A helical minibinder against 3-isopropylmalate dehydratase small subunit 1

The starting design was a 64-residue minibinder that laid two helices against its target, 3-isopropylmalate dehydratase small subunit 1. All structures and binding effects described here were computed rather than measured, and may be mistaken.

Target sequence: MIRGRVWKFGDNISTDHIAPGRYFHLRNNLEELAKHVLEDAMEDFAKKVQKGDIIVAGKNFGLGSSREHAARIIKIAGVSCIVAKSFARIFYRNAINVGLPVIELKEVDEINQGDELEIDLENGVLKNLTTGKEYRFTPIPKFLLEILKEDGIVNYLKKHGSFPKV

Starting design: MDFTGMTYDQKLEKLGAAWFDRFTELYNLVMANGKDPADKAKFDAHRAEMNAILRGIVAEYEAQ

This is the structural model for those sequences.
Amino acid sequence: MIRGRVWKFGDNISTDHIAPGRYFHLRNNLEELAKHVLEDAMEDFAKKVQKGDIIVAGKNFGLGSSREHAARIIKIAGVSCIVAKSFARIFYRNAINVGLPVIELKEVDEINQGDELEIDLENGVLKNLTTGKEYRFTPIPKFLLEILKEDGIVNYLKKHGSFPKV
Amino acid sequence: MDFTGMTYDQKLEKLGAAWFDRFTELYNLVMANGKDPADKAKFDAHRAEMNAILRGIVAEYEAQ
């Protein structure tokens, strides 16, 4: 069960918003790079985000991303889950692979900055504890949930010596 | 698949990224078609191929 405070973003949050190009020199120091995560979309986000907090965004979150470190620095910052109308395919893959839950929800416009959410990934239920509303979403496929449980694909492969079963 | 110049962790990450789309596609077919044995067999065959590559990466690492 995931529970945290919402940080609300708009549509088309790109890899340049997530990992600004001016910090390219930090690409091999992800702890330091994470201190600037999403700086160009919300100036104080990296300073104020707390462990367990949830990103809620619009369409095409992570567009332009071939870089896995974009998802990784969001995770390092303490984000527990990203909820969006849609994700760039490569970003979705990179998030799962680093153990960061990502879910698609149509009703994100009903969720506001500072709302408290509770998310059941297995059953596809999102509760907004602030508004009292409950939403259903398509659950993450079970074989991908296994990767998330091990905190990413590398950890999964090292622990199990095999890819997940269906 | 070319692993030239990669660390052990980098090889595992590349393998994980390479598998994702095909596994997701095959998984979706299995679930959409009510666990058709033919679809599951395709998933299992792909999984076996990727596991063989993984075992090769692990064996190389352990031989050092």
């Amino acid at each position: 069960m995931i529970r945290g405070r919402v940080w609300k973003f708009g549509d088309n949050i790109s890899t340049d918003h997530i990992a600004p190009g001016r910090y390219f020199h930090l690409r091999n120091n992800l702890e330091e790079l994470a201190k600037h995560v999403l700086e160009d979309a919300m100036e104080d986000f990296a300073k104020k985000v707390q462990k367990g907090d949830i990103i809620v965004a619009g369409k095409n979150f992570g567009l332009g991303s071939s870089r896995e470190h974009a998802a990784r620095i969001i995770k390092i910052a303490g984000v527990s889950c990203i909820v969006a109308k849609s994700f760039a395919r490569i970003f979705y893959r990179n998030a799962i692979n680093v153990g960061l839950p990502v879910i698609e929800l149509k009703e994100v416009d009903e969720i506001n900055q500072g709302d408290e959410l509770e998310i059941d990934l297995e059953n596809g239920v999102l509760k907004n504890l602030t508004t009292g509303k409950e939403y259903r979403f398509t659950p993450i496929p079970k074989f991908l949930l296994e990767i998330l449980k091990e905190d990413g694909i590398v950890n999964y492969l090292k622990k199990h010596g095999s890819f997940p079963k269906v | 698949m070319d692993f030239t110049g990669m660390t052990y962790d980098q090889k595992l990450e590349k393998l994980g990224a390479a598998w994702f789309d095909r596994f997701t596609e095959l998984y979706n077919l299995v679930m959409a078609n009510g666990k058709d044995p033919a679809d599951k067999a395709k998933f299992d065959a792909h999984r076996a191929e990727m596991n063989a590559i993984l075992r090769g990466i692990v064996a190389e690492y352990e031989a050092q």

On the binder's first helix, L12, L15, W19 and F20 met a largely hydrophobic surface, while D9 and E13 formed salt bridges with target K158 and R72, respectively. The second helix followed the target's C-terminal loop, where binder R47 and N51 hydrogen-bonded to the backbone. Each variant was made from the best design so far, called the parent sequence.

In the presence of Y to S at position 27 and N to H at position 51, predicted binding appeared unaffected. Serine gave up the tyrosine's contacts with target P141, F143 and V166, while histidine kept the hydrogen bond to the backbone of target F163 and added packing there. The two effects could not be separated.

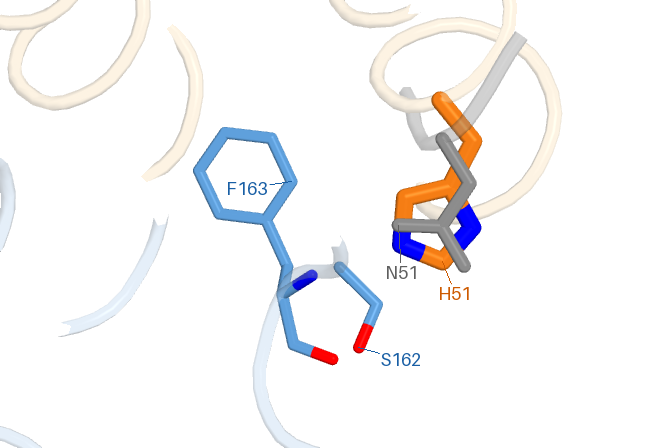
N to H at position 51 beside target S162 and F163, with the old side chain gray, the new one orange and target residues blue. The close-ups each come from a single predicted structure, whose polar contacts are dashed; only those that persist from model to model count as bonds in the text.

According to the structural model, M to E at position 50 left binding unchanged. Both side chains lay against target F163, so the methylene groups of glutamate may have stood in for methionine.

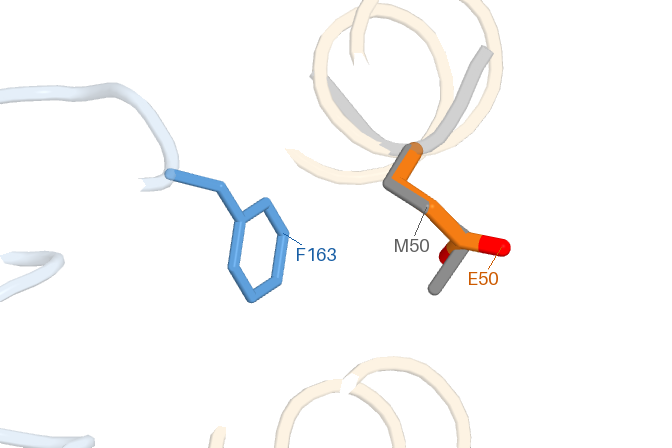
M to E at position 50, with target F163.

For A to S at position 17, the model returned unaltered binding. Either small residue only grazed target R93 and N97, and the added hydroxyl found no steady partner.

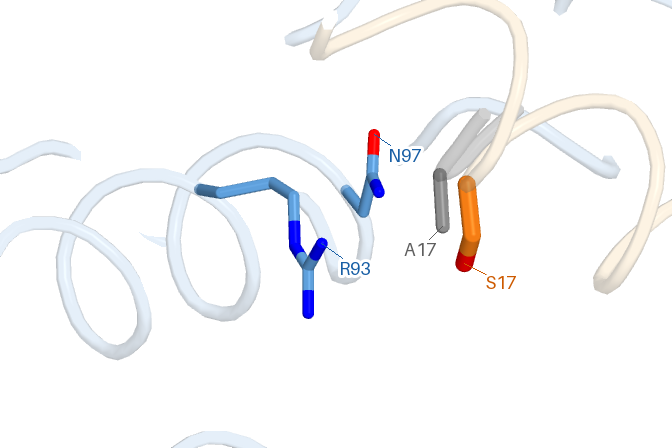
A to S at position 17, with target R93 and N97.

With F to Y at position 23, computed binding stayed about the same. Phenylalanine had touched target F163; tyrosine also reached F143 and P164 and hydrogen-bonded to the P164 backbone. The new bond may only have repaid the cost of removing the hydroxyl from water.

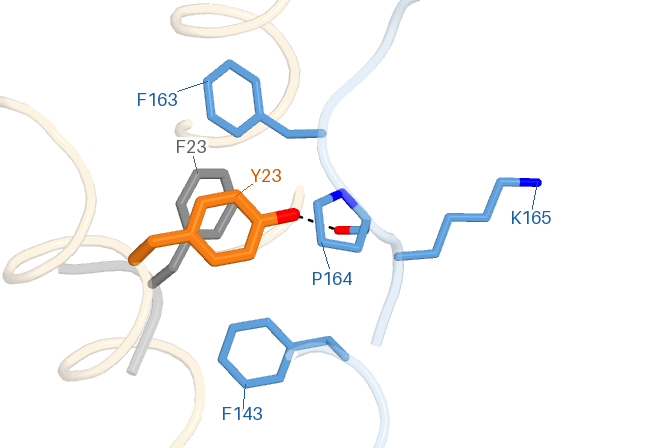
F to Y at position 23, with target F143, F163 and P164.

In the model, G to L at position 16 together with A to G at position 17 decreased binding. Both positions had made only glancing contact. They now formed backbone hydrogen bonds to target N97 and R93, and leucine met target I153, but binder D9 lost its salt bridge and L12 lost its hold on target V154 and K158. Added bulk or the helix-loosening glycine could have been responsible.

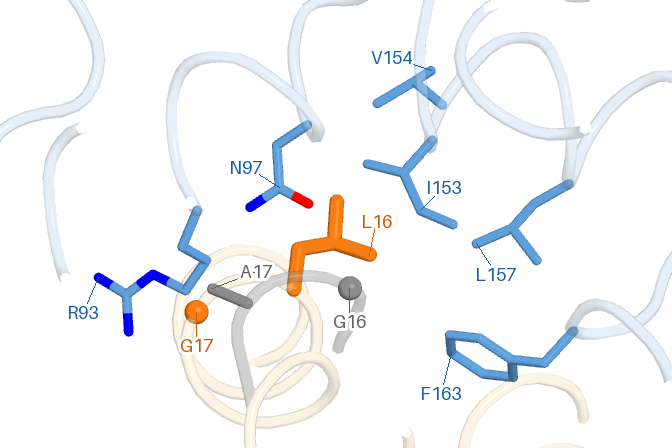
G to L at position 16 and A to G at position 17, with target R93, N97 and I153.

The prediction for D to Y at position 21 was unaltered binding. Aspartate had no lasting partner, and tyrosine merely brushed target R93, apparently leaving its ring with little to cover.

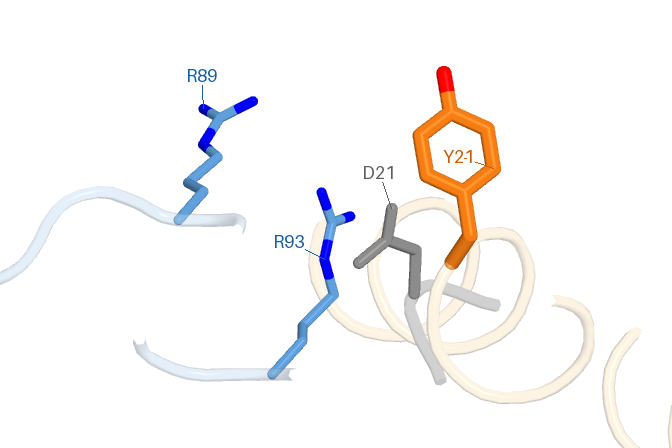
D to Y at position 21, with target R89 and R93.

In the presence of L to D at position 15, predicted binding appeared greatly diminished. Leucine had rested on target F163, whereas aspartate made no stable contact. A short, charged side chain was probably costly beside this aromatic ring.

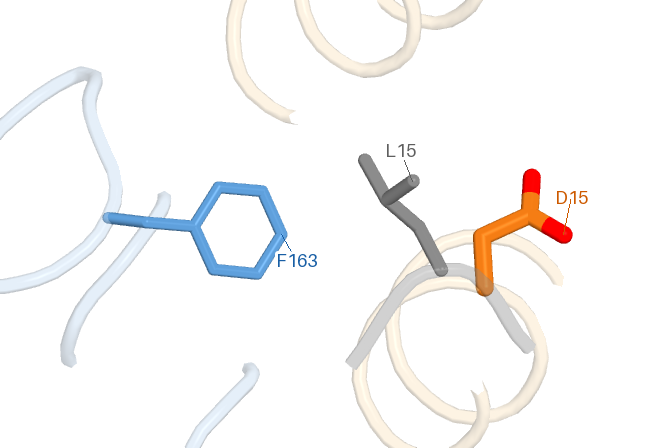
L to D at position 15, with target F163.

According to the structural model, F to I at position 43 increased binding. Phenylalanine had leaned on target K165 and V166, yet isoleucine scarcely reached V166, so local contacts did not explain the gain. The binder may have settled differently: its D9, L12 and A17 gained contacts with target V154, L157 and R93, respectively, while its F23 and Y27 lost some packing. This variant became the parent sequence.

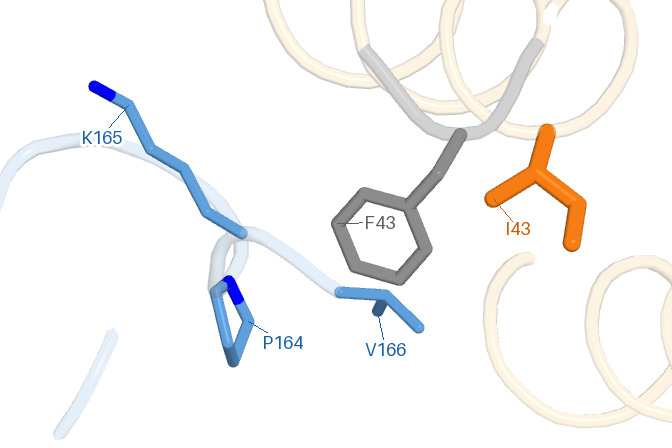
F to I at position 43, with target P164, K165 and V166.

For D to E at position 9, the model gave essentially unchanged binding. The longer acid preserved the salt bridge to target K158 and the contact with V154, and extra packing along the lysine brought no evident benefit.

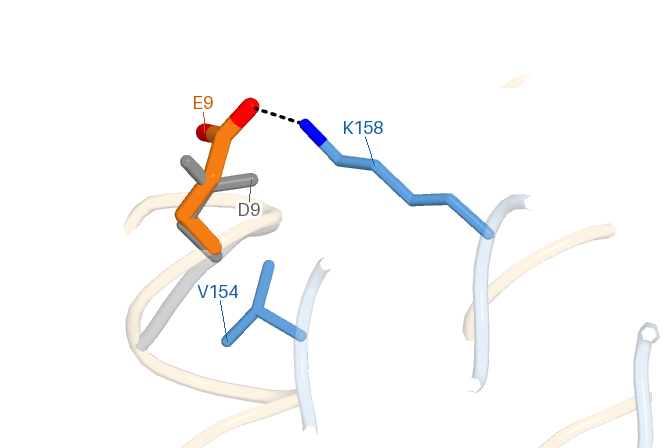
D to E at position 9, with target V154 and K158.

With L to A at position 12, computed binding fell sharply. Leucine had nestled among target V154, L157 and K158; alanine held none of them, and the binder shifted on the target. This suggested that leucine served as an anchor.

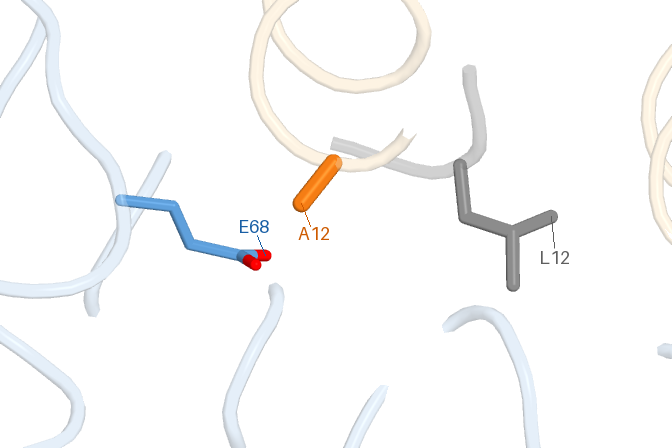
L to A at position 12, with the old binder laid onto the new pose and target E68 drawn.

In the model, L to W at position 12 greatly decreased binding. Tryptophan touched the same target residues as leucine, but binder Y8 parted from target K158 and binder D9 from target V154. The large ring may have crowded out its neighbors, implying that fit mattered as well as hydrophobicity.

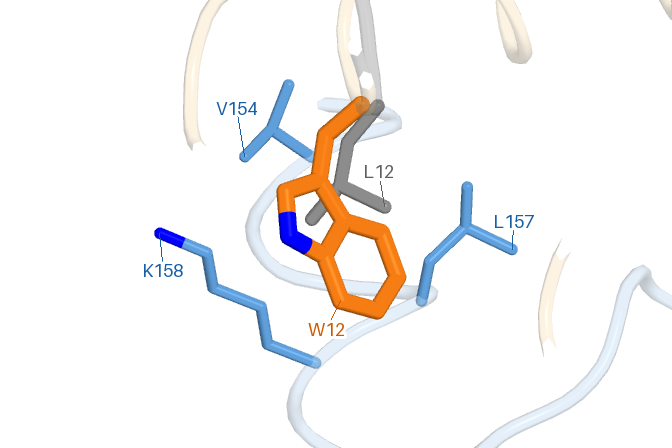
L to W at position 12, with target V154, L157 and K158.

The prediction for E to Q at position 13 was unaltered binding. A hydrogen bond replaced the salt bridge to target R72, and glutamine also lay against target V154. The negative charge therefore seemed dispensable.

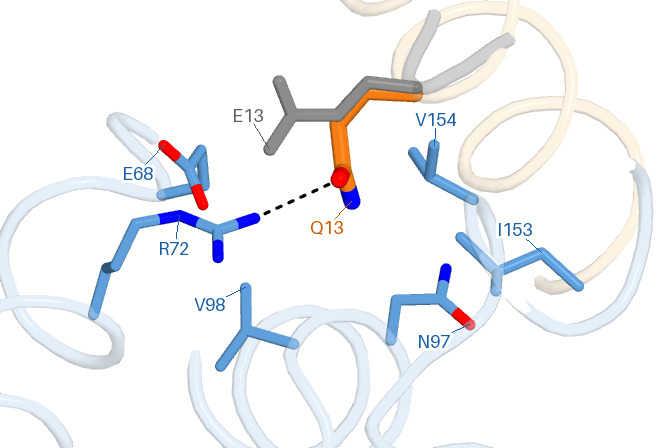
E to Q at position 13, with target E68, R72 and V154.

In the presence of L to Y at position 12 and F to S at position 20, predicted binding appeared much diminished. Tyrosine kept leucine's partners but, as with tryptophan, binder Y8 and D9 lost contacts. Serine still touched target R93 and gained a hydrogen bond to N97, but abandoned the phenyl ring's packing against Y92, I96 and L144. Either substitution could have accounted for the decline.

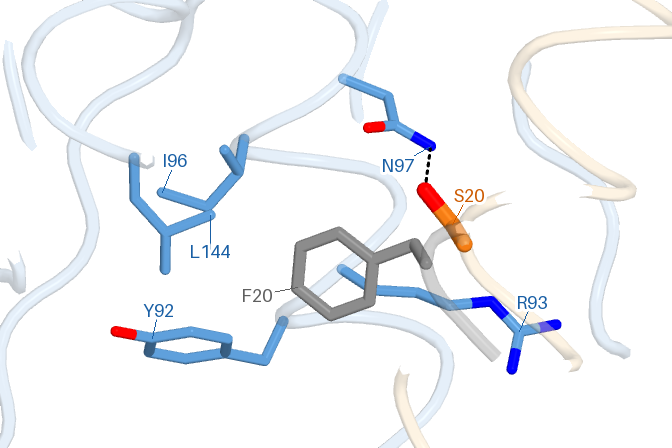
F to S at position 20, with target Y92, R93, I96, N97 and L144.

According to the structural model, F to I at position 23 with L to S at position 54 left binding unaffected. Isoleucine maintained the parent sequence's contacts with target F143 and V166, while serine largely surrendered leucine's packing against target L157, G161 and S162. New contacts from binder E13, D21 and Y27 may have compensated.

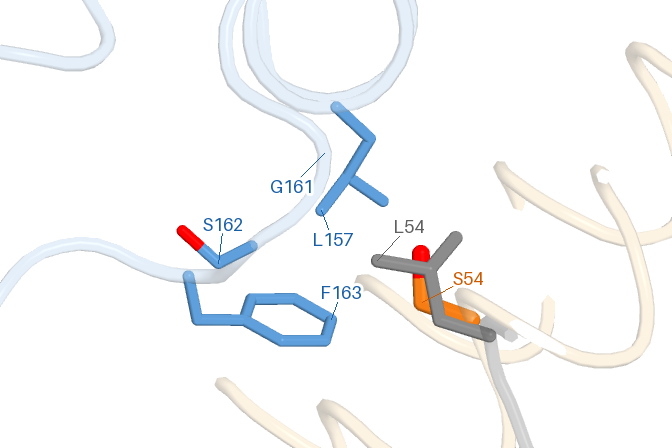
L to S at position 54, with target L157, G161, S162 and F163.

For E to D at position 13, the model returned about the same binding. Aspartate retained the salt bridge to target R72 and touched V154, but lay near the like charge of target E68. Repulsion may partly offset attraction for an acid at this site.

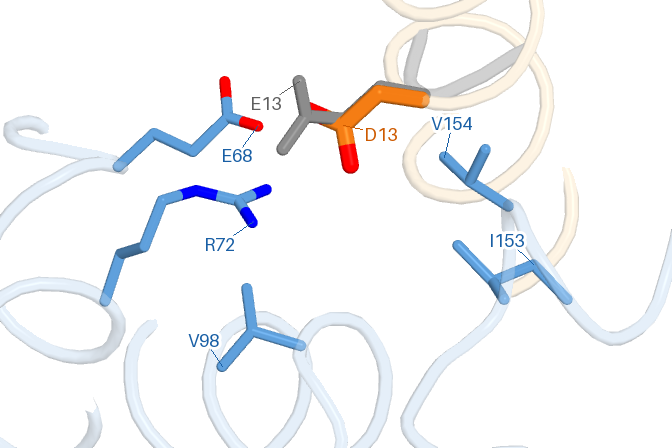
E to D at position 13, with target E68, R72 and V154.

With V to W at position 30, predicted binding appeared enhanced. Valine had made no steady contact, whereas tryptophan reached target V166, and binder Y27 regained target F143. Covering more nonpolar surface at this edge plausibly helped. The substitution joined I43 in the parent sequence.

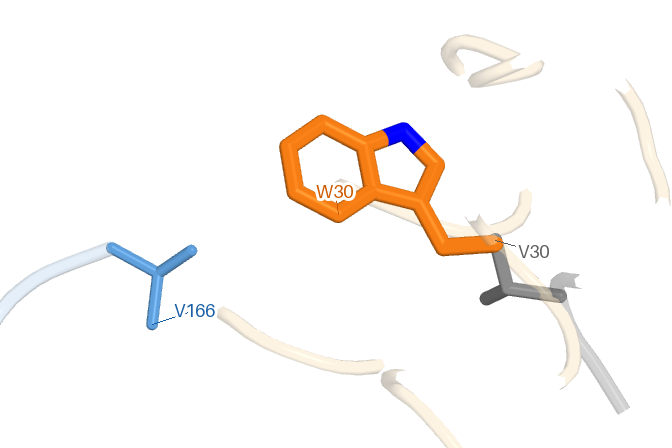
V to W at position 30, with target V166.

In the model, E to Y at position 13 together with F to V at position 23 increased binding. Glutamate had paired with target R72 and touched V154, close to the negative E68. Tyrosine instead packed against target E68, N97, V98, I153 and V154 and hydrogen-bonded to N94. Valine kept target F143 but released V166, as did binder W30, while binder W19 gained target F143 and L144. The neutral ring's broader contact was a likely contributor, although neither substitution was tested alone. Both were carried forward.

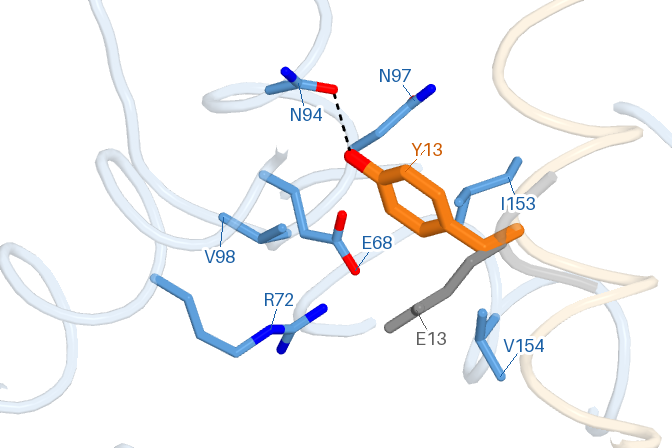
E to Y at position 13, with target E68, R72, N94, N97, V98, I153 and V154.

This last variant, carrying Y13, V23, W30 and I43, was the best overall. Its interface was modelled with confidence, and its predicted binding was far better than that of the starting design.

Final design: MDFTGMTYDQKLYKLGAAWFDRVTELYNLWMANGKDPADKAKIDAHRAEMNAILRGIVAEYEAQ

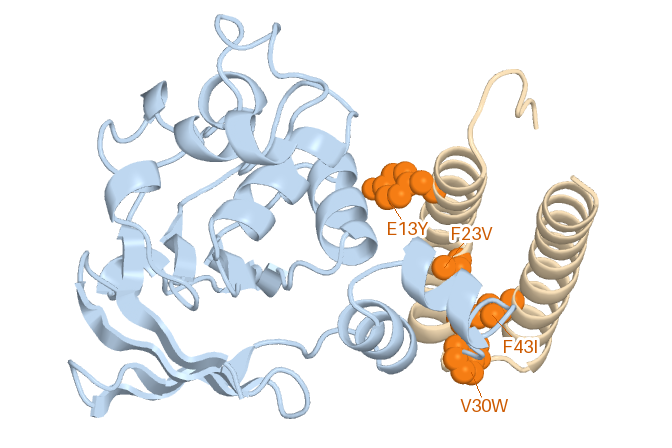
The final complex, with the target pale blue, the binder pale orange and side chains that differ from the start as orange spheres.

Taken together, the predictions favored a first helix with well-fitted hydrophobic side chains. The clearest cases were binder L12, against target V154, L157 and K158, and binder L15, against target F163. Binder W19 and F20 supplied broad aromatic packing, although W19 was never varied and F20 never alone. The best design added tyrosine at position 13 in combination with valine at 23, tryptophan at 30, and isoleucine in place of phenylalanine at 43. It kept an acid at position 9 opposite target K158, and hydrogen-bonding side chains at 47 and 51 along the target loop's backbone.

The predictions disfavored alanine or a bulky aromatic at position 12, an acid at 15, and leucine at 16 paired with glycine at 17. They tolerated the single substitutions tried at positions 9, 17, 21, 23 and 50. Additional contacts alone were no assurance of better predicted binding, and the favored variants all preserved the packing around binder L12 and L15.